Student: The target is the energy transducer TonB from Flavobacteriaceae, possibly a single domain of it: MSEKITAYVNKNFNKDLGSELGLSGINRINILFQINTKGDIVNIQARAPHPKLEEEAKAIIKSLPKMQPGTQRGKPVNVNYALPIIFQVQN

The starting binder is this nanobody: EVQLVESGGGLVQAGGSLRLSCAASGSLSSAAVVGWYRQAPGKQRVVVASIFSDGSTAYSNSVKGRFTISRDNAKNTVYLQMNSLKPEDTAVYYCWLRITKDLRYWGQGTQVTVSS

In silico complex, binder last:
Amino acid sequence: MSEKITAYVNKNFNKDLGSELGLSGINRINILFQINTKGDIVNIQARAPHPKLEEEAKAIIKSLPKMQPGTQRGKPVNVNYALPIIFQVQN
Amino acid sequence: EVQLVESGGGLVQAGGSLRLSCAASGSLSSAAVVGWYRQAPGKQRVVVASIFSDGSTAYSNSVKGRFTISRDNAKNTVYLQMNSLKPEDTAVYYCWLRITKDLRYWGQGTQVTVSS
């Protein structure tokens, strides 16, 4: 589950945004969200060096296809995810 | 297609000022971000200033406090006010804009030379 989400984020992340924001070197974005018992993505939060990176990260997570809910003993449960994005600014 | 034409470059002594202009053939309002990068001979290009569609701005650390980017949507023009110029600011300055992550346009560049 989390590996597929990481791959989706890496595929869709706008790689030019870091340089456009005047950042340099290696940067980190920390994303939190929940997949609820219906498979909906809720409670998306992002912390990044710049608010535009936070909004980009949230937009990508909102664009994820509907996910299957996590299960425990065959019953659907809410699952919280913490996803770091680490990227190097390209010029 | 958008065409970008820079002007305002030239030779200036250290401590001086220049104002660069970038005239766009299309509407700047369709751009997600418009900005300036510079490239000195033998060096990598560096984005120095950006202005986003919501009016927010960003600067590289090397120019913060000395350069100011602005836009005039009525004139379809982006400006870079460069104050307190230093010899290390010597470069070709290029205007650019991005509409989407895959659609960008670049100008031809204008030379800025700062002498001591």
């Amino acid at each position: 589950m989390s590996e597929k989400i990481t791959a989706y984020v890496n595929k869709n992340f706008n790689k030019d945004l870091g340089s456009e924001l005047g950042l340099s070197g290696i940067n980190r974005i920390n994303i939190l969200f929940q997949i609820n018992t219906k498979g909906d993505i809720v409670n998306i939060q992002a912390r990044a060096p710049h608010p535009k990176l936070e909004e980009e990260a949230k937009a990508i997570i909102k664009s994820l296809p509907k996910m299957q809910p996590g299960t425990q003993r065959g019953k659907p449960v809410n699952v919280n995810y913490a996803l770091p994005i680490i990227f190097q600014v390209q010029n | 297609e958008v065409q970008l034409v820079e002007s305002g470059g030239g030779l200036v002594q250290a401590g001086g000022s220049l104002r660069l202009s970038c005239a766009a053939s299309g509407s700047l309002s369709s751009a997600a971000v418009v900005g300036w990068y510079r490239q000195a001979p033998g060096k990598q290009r560096v984005v120095v200033a950006s202005i986003f569609s919501d009016g927010s701005t960003a600067y590289s650390n090397s120019v913060k406090g000395r350069f100011t980017i602005s836009r005039d949507n009525a004139k379809n023009t982006v400006y870079l006010q460069m104050n307190s110029l230093k010899p290390e600011d010597t470069a070709v300055y290029y205007c650019w804009l991005r509409i989407t992550k895959d659609l960008r346009y670049w100008g031809q560049g204008t030379q800025v030379t700062v002498s001591s």

Where do they meet?

Tutor: At a largely helical patch of the target, where acidic Asp16 and Glu20 lie among Asn14, Leu17, Leu21 and Lys52. The binder faces it with its CDR2 and CDR3 loops and some framework. Numbering is sequential along each chain and follows no antibody scheme. Every structure and outcome here is a computed prediction, with nothing measured in a lab.

Student: What happens with binder Phe52→Leu in CDR2 plus Arg98→Thr in CDR3?

Tutor: That mutant is a much poorer predicted binder than the start, which remains our template, the best design so far. Phe52 lies against target Leu17, Glu20, Leu21 and Lys52, while Arg98 forms a salt bridge with that glutamate. The mutant has no reliable placement, and this pair alone can't apportion the blame.

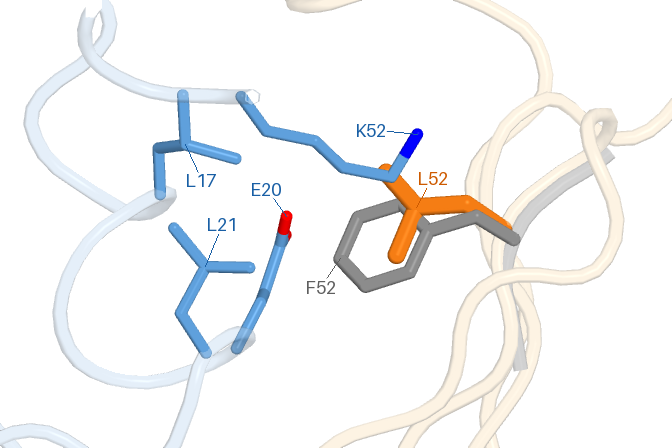
Binder Phe52→Leu is overlaid on the template pose, with the old side chain gray, the new one orange, and target Leu17, Glu20, Leu21 and Lys52 blue. Only one of the repeated predictions is pictured each time, with dashes for its possible hydrogen bonds; a bond that most other predictions lack is treated as absent in the text.

Student: And Arg98→Glu alone?

Tutor: It is expected to hurt badly. No clear binding arrangement emerges, but the likely problem is that attraction to target Glu20 becomes repulsion.

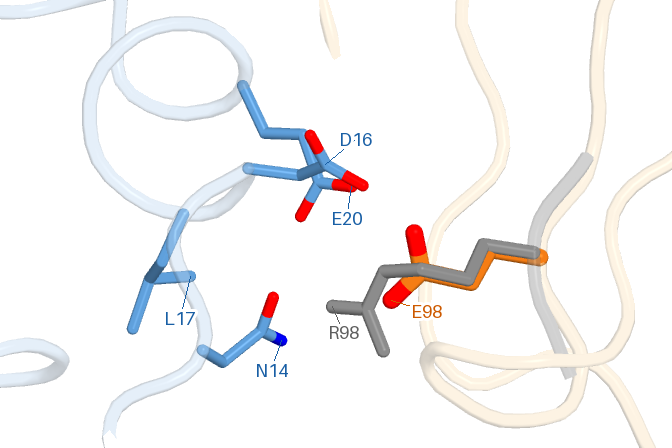
Binder Arg98→Glu is overlaid on the template pose near target Asp16 and Glu20.

Student: What about Phe52→Leu alone?

Tutor: The modelled interaction gets weaker. Leucine still reaches target Leu21 and Lys52 but loses Leu17 and Glu20, and new contacts elsewhere don't compensate. The broad ring probably covers this patch better.

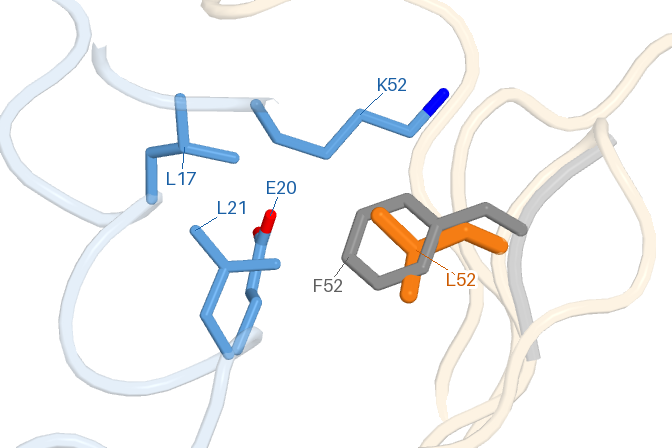
Binder Phe52→Leu is shown with target Leu17, Glu20, Leu21 and Lys52.

Student: How does Ser50→Tyr in CDR2 fare?

Tutor: Predicted binding is far weaker. Serine hydrogen-bonds to the backbone of target Glu20, so a bulky ring may not fit there, though the mutant's placement is too uncertain to tell.

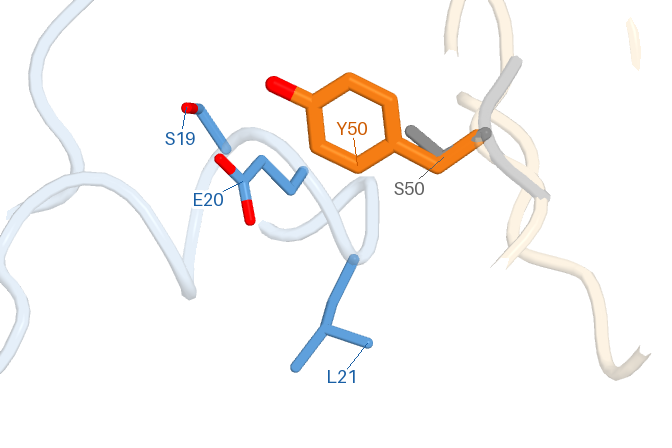
Binder Ser50→Tyr is overlaid on the template pose near target Ser19, Glu20 and Leu21.

Student: Suppose CDR3 takes Lys101→Arg and Arg104→Lys?

Tutor: Predicted binding is about the same, so the template stays. Position 101 trades contact with target Asn14 for packing against Asn12 and hydrogen bonds to the target backbone at Lys11 and Asn12. Lys104 keeps the salt bridge to target Asp16. Both swaps preserve positive charge, which may explain the tolerance.

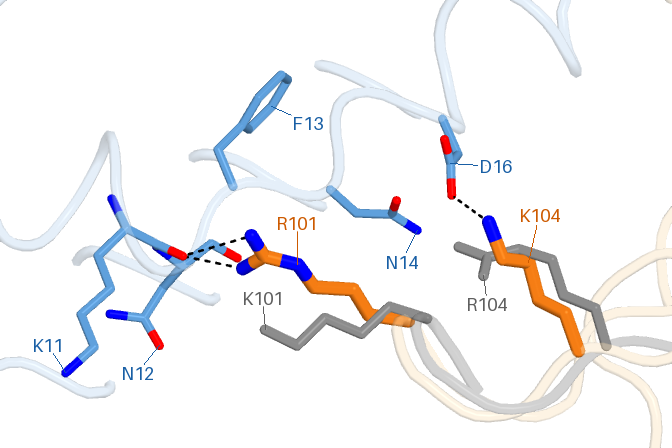
Binder Lys101→Arg and Arg104→Lys are shown with target Lys11, Asn12, Asn14 and Asp16.

Student: What does Ser50→Val do?

Tutor: It makes a poorer predicted binder. Lacking a hydroxyl, valine loses the backbone hydrogen bond and only grazes target Glu20. Binder Phe52 slips off that glutamate too.

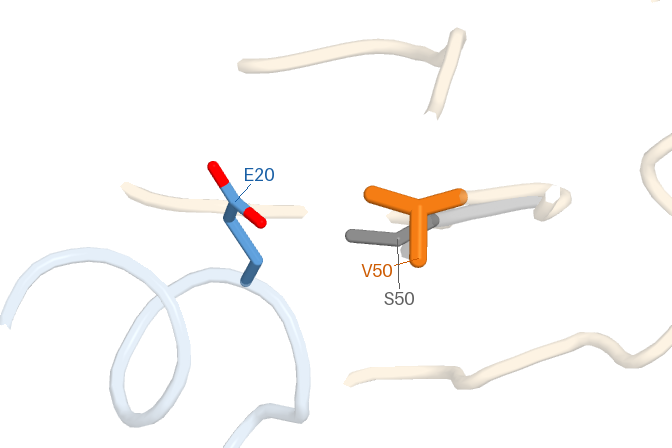
Binder Ser50→Val is shown with target Glu20.

Student: And Arg104→Ser?

Tutor: The modelled interaction is essentially unchanged, and we keep the template. The salt bridge to target Asp16 disappears, while binder framework residues Tyr37 and Val46 pick up target Ser19 and Asn91, respectively. Either that bridge contributes little or these contacts offset its loss.

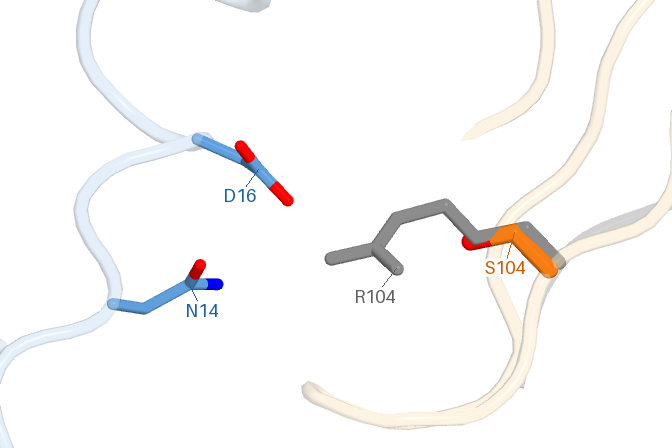
Binder Arg104→Ser is shown with target Asn14 and Asp16.

Student: What about Val33→Trp in CDR1?

Tutor: That is expected to hurt greatly. Valine only brushes target Glu20, and with tryptophan the binder finds no convincing fit. A light contact may not mean there is room to spare.

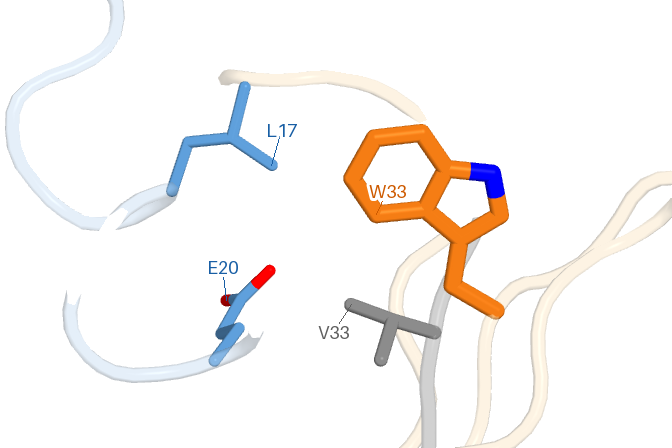
Binder Val33→Trp is shown with target Leu17 and Glu20.

Student: How about Phe52→Ser with Tyr59→Leu, both in CDR2?

Tutor: This is a far poorer predicted binder, with no dependable pose. Tyr59 merely skims target Gly22, so losing the Phe52 ring is the likelier cause, though the pair doesn't prove it.

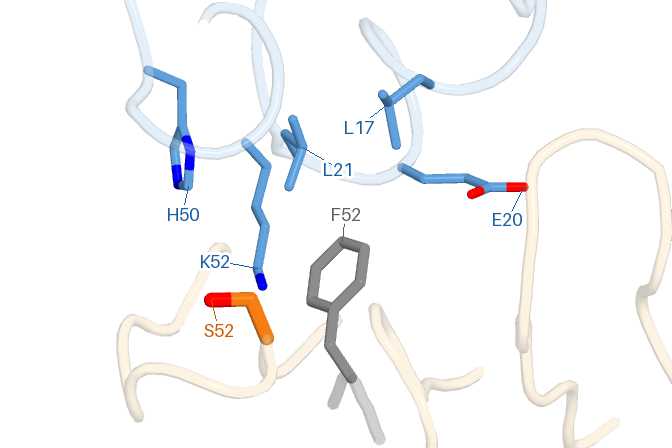
Binder Phe52→Ser is shown with target Leu17, Glu20, Leu21 and Lys52.

Student: And Val33→Asp with Lys101→Arg?

Tutor: The modelled interaction weakens. Asp33 forms a salt bridge with target Lys52, and Arg101 with target Glu56. However, binder Asp54 loses its own bridge to that lysine, and binder Phe52 and Arg98 no longer rest against target Glu20. An acid so near Glu20 may unsettle the arrangement.

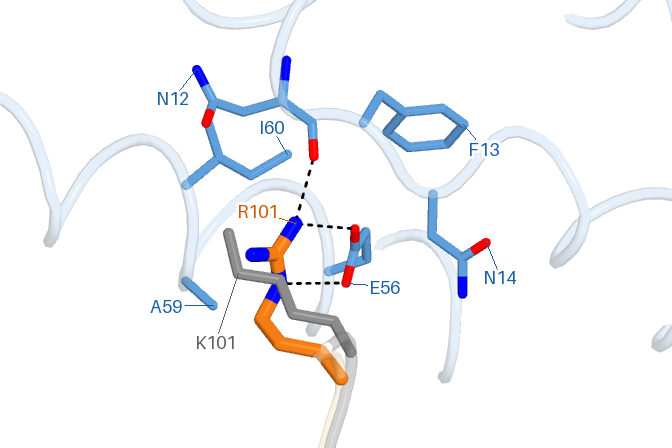
Binder Lys101→Arg is shown near target Asn12, Asn14 and Glu56, with the template overlaid on the new pose.

Student: What does Ala58→Ile in CDR2 do?

Tutor: It makes little difference to predicted binding and isn't kept. Either side chain touches target Leu21, so the extra hydrophobic bulk seems to add nothing.

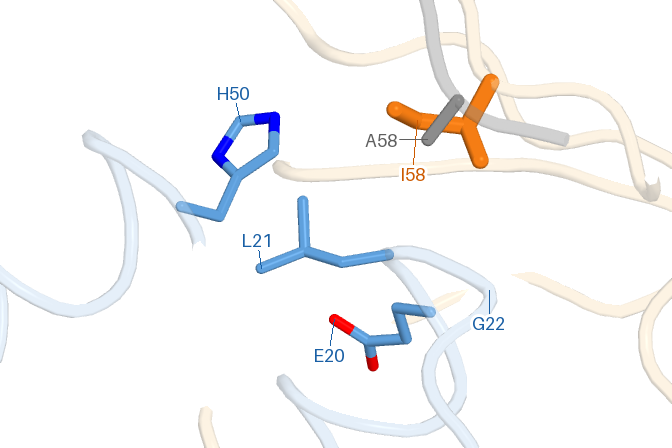
Binder Ala58→Ile is shown with target Leu21, Gly22 and His50.

Student: And Tyr59→Leu with Arg98→Trp?

Tutor: Expected binding falls sharply, and the complex can't be placed with confidence. Tryptophan cannot replace arginine's charge pairing with target Glu20, a plausible cause, although Leu59 may contribute.

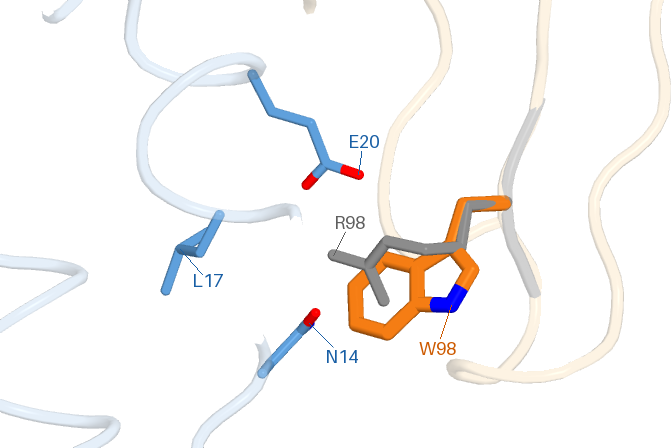
Binder Arg98→Trp is overlaid on the template pose near target Asn14, Leu17 and Glu20.

Student: What about Ser56→Glu in CDR2?

Tutor: This mutant is a better predicted binder and becomes the template. Serine hardly reaches target Lys52, whereas the longer, negative glutamate forms a salt bridge with it and a hydrogen bond to target His50. Binder Val46 also gains contact with target Asn91.

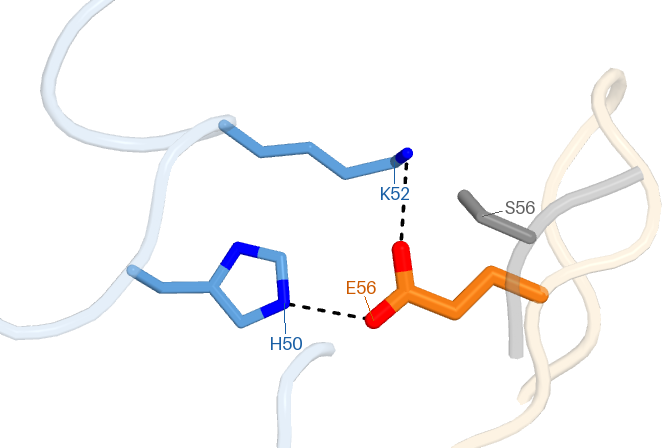
Binder Ser56→Glu is shown with target His50 and Lys52.

Student: How does Val33→Ser fare alongside Asp102→Trp in CDR3?

Tutor: The modelled interaction gets stronger, so both join Glu56 in the template. Ser33 offers target Glu20 a hydrogen bond, and Trp102 lies against target Asn12, where aspartate had no lasting contact. Binder Lys101 also gains a hydrogen bond to that asparagine's backbone and a salt bridge to the target's own Glu56. Neither mutation can take sole credit.

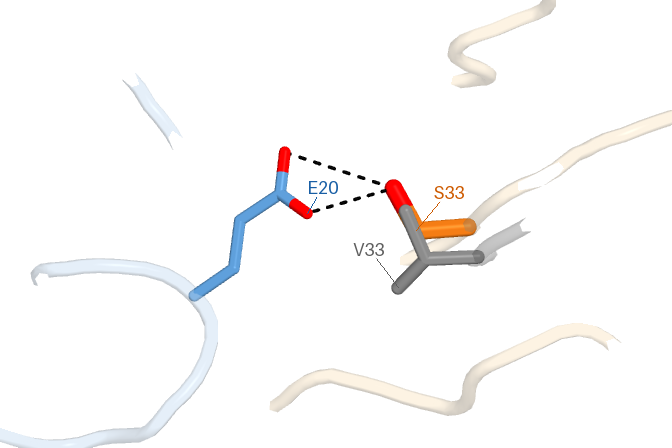
Binder Val33→Ser is shown with target Glu20.

Student: And Phe52→Arg with Tyr59→Asn?

Tutor: Together they are expected to hurt severely, and no trustworthy pose remains. A charged side chain probably suits target Leu17 and Leu21 poorly, though the effect of Asn59 can't be separated out.

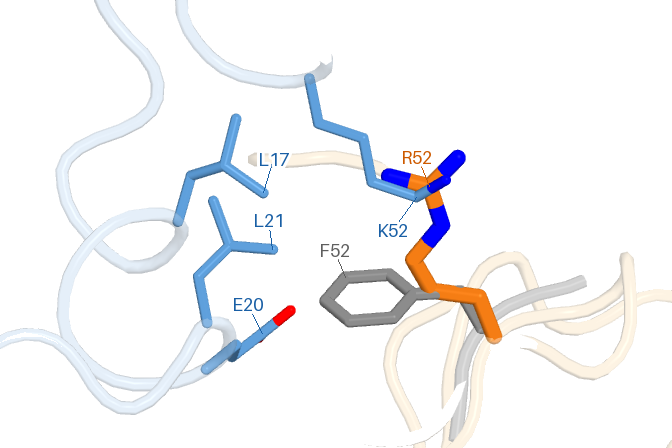
Binder Phe52→Arg is overlaid on the template pose near target Leu17, Glu20, Leu21 and Lys52.

Student: What about Ser33→Arg with binder Glu56→Gln?

Tutor: That is a much poorer predicted binder. Arg33 gains a salt bridge to target Glu20, but neutral Gln56 gives up the bridge to target Lys52 and hydrogen-bonds to target Glu55 instead of His50. The binder shifts, bringing its Asp54 near the like-charged Glu55. Crowding, lost attraction and repulsion could all contribute.

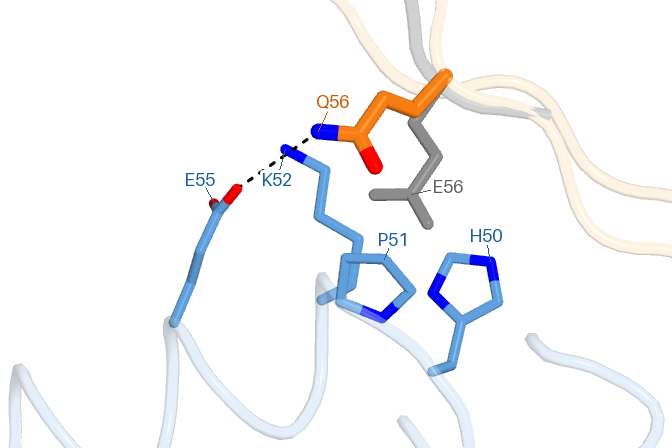
Binder Glu56→Gln is shown near target His50, Lys52 and Glu55, with the template overlaid on the new pose.

Student: And Ser33→Met with Ser50→Thr?

Tutor: The modelled interaction becomes far weaker. Thr50 keeps the bond to the backbone of target Glu20, but Met33 only leans on that residue, losing serine's hydrogen bond. Binder Phe52 loses target Leu17 and Glu20, suggesting that the added bulk props the surfaces apart.

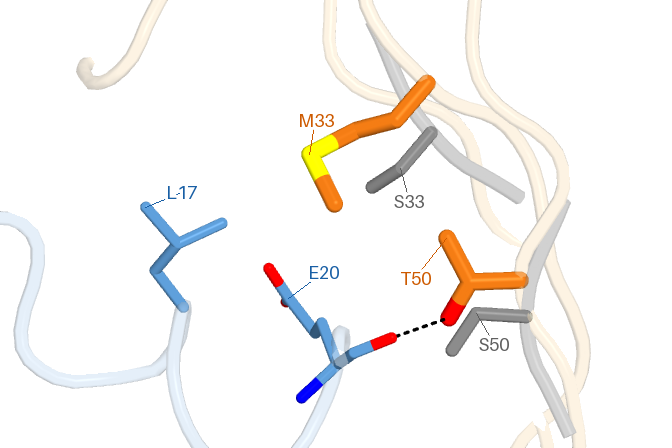
Binder Ser33→Met and Ser50→Thr are shown with target Leu17 and Glu20.

Student: Suppose CDR3 takes Trp96→Met and Lys101→Thr?

Tutor: The pair is expected to hurt. Methionine scarcely meets target Glu20, which tryptophan packed against, and binder Ser33 loses its hydrogen bond there. Short, neutral Thr101 still touches target Asn14 but loses target Asn12 and Glu56. Either mutation could be responsible.

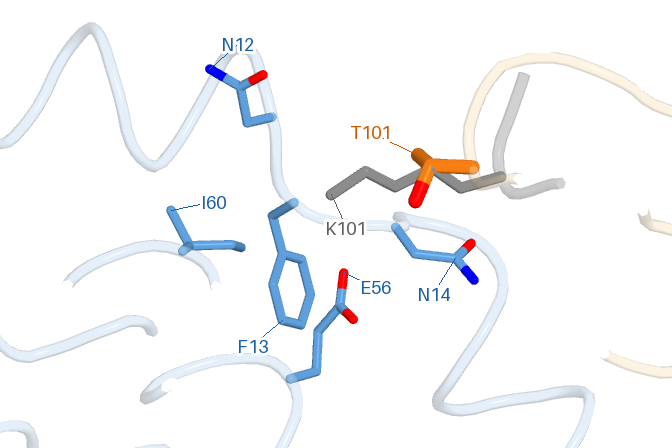
Binder Lys101→Thr is shown with target Asn12, Asn14 and Glu56.

Student: What does binder Glu56→Arg do?

Tutor: It gives a far poorer predicted binder. Arginine rests against target His50, but the hydrogen bond there and the salt bridge to target Lys52 vanish, and binder Trp102 loses target Asn12. Positive charge beside that lysine is probably unfavorable.

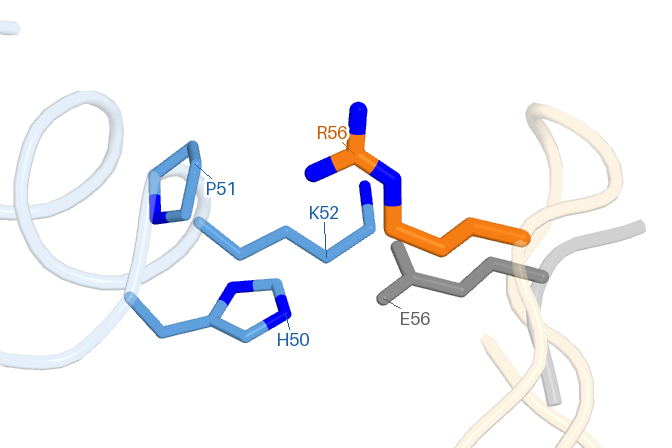
Binder Glu56→Arg is shown with target His50, Pro51 and Lys52.

Student: Which design comes out best overall?

Tutor: The template carrying Val33→Ser, Ser56→Glu and Asp102→Trp. It is a far better predicted binder than the start, though confidence in its modelled interface is only moderate. Its sequence is: EVQLVESGGGLVQAGGSLRLSCAASGSLSSAASVGWYRQAPGKQRVVVASIFSDGETAYSNSVKGRFTISRDNAKNTVYLQMNSLKPEDTAVYYCWLRITKWLRYWGQGTQVTVSS

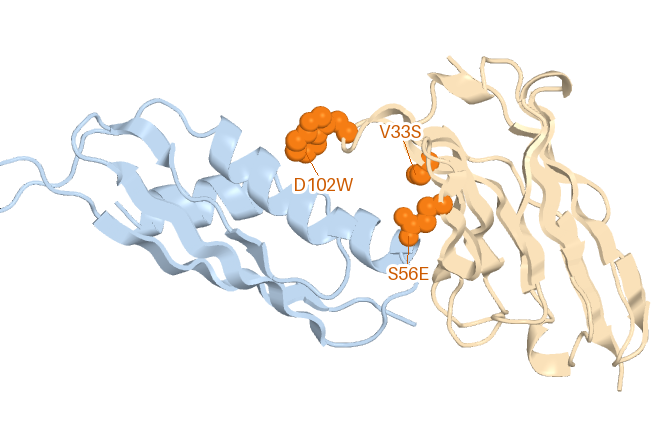
The final complex shows the target in pale blue and the binder in pale orange, with mutated side chains as orange spheres.

Student: So what does this target want from a binder?

Tutor: The predictions favor surrounding target Glu20 with small hydroxyl side chains at binder positions 33 and 50, a positive Arg98, and the rings of Phe52 and probably Trp96. Binder Phe52 also covers target Leu17 and Leu21. They favor acids at binder positions 54 and 56, facing target Lys52. Binder Lys101 and Trp102 extend the interface toward target Asn12, although their separate contributions are uncertain, while binder positions 58 and 104 tolerate the substitutions tried.

The predictions argue against adding bulk at binder positions 33 or 50, removing the ring at 52, losing the positive charge at 98 or placing one at 56. They also suggest that a new salt bridge is a poor trade when it comes with disturbed packing around target Glu20.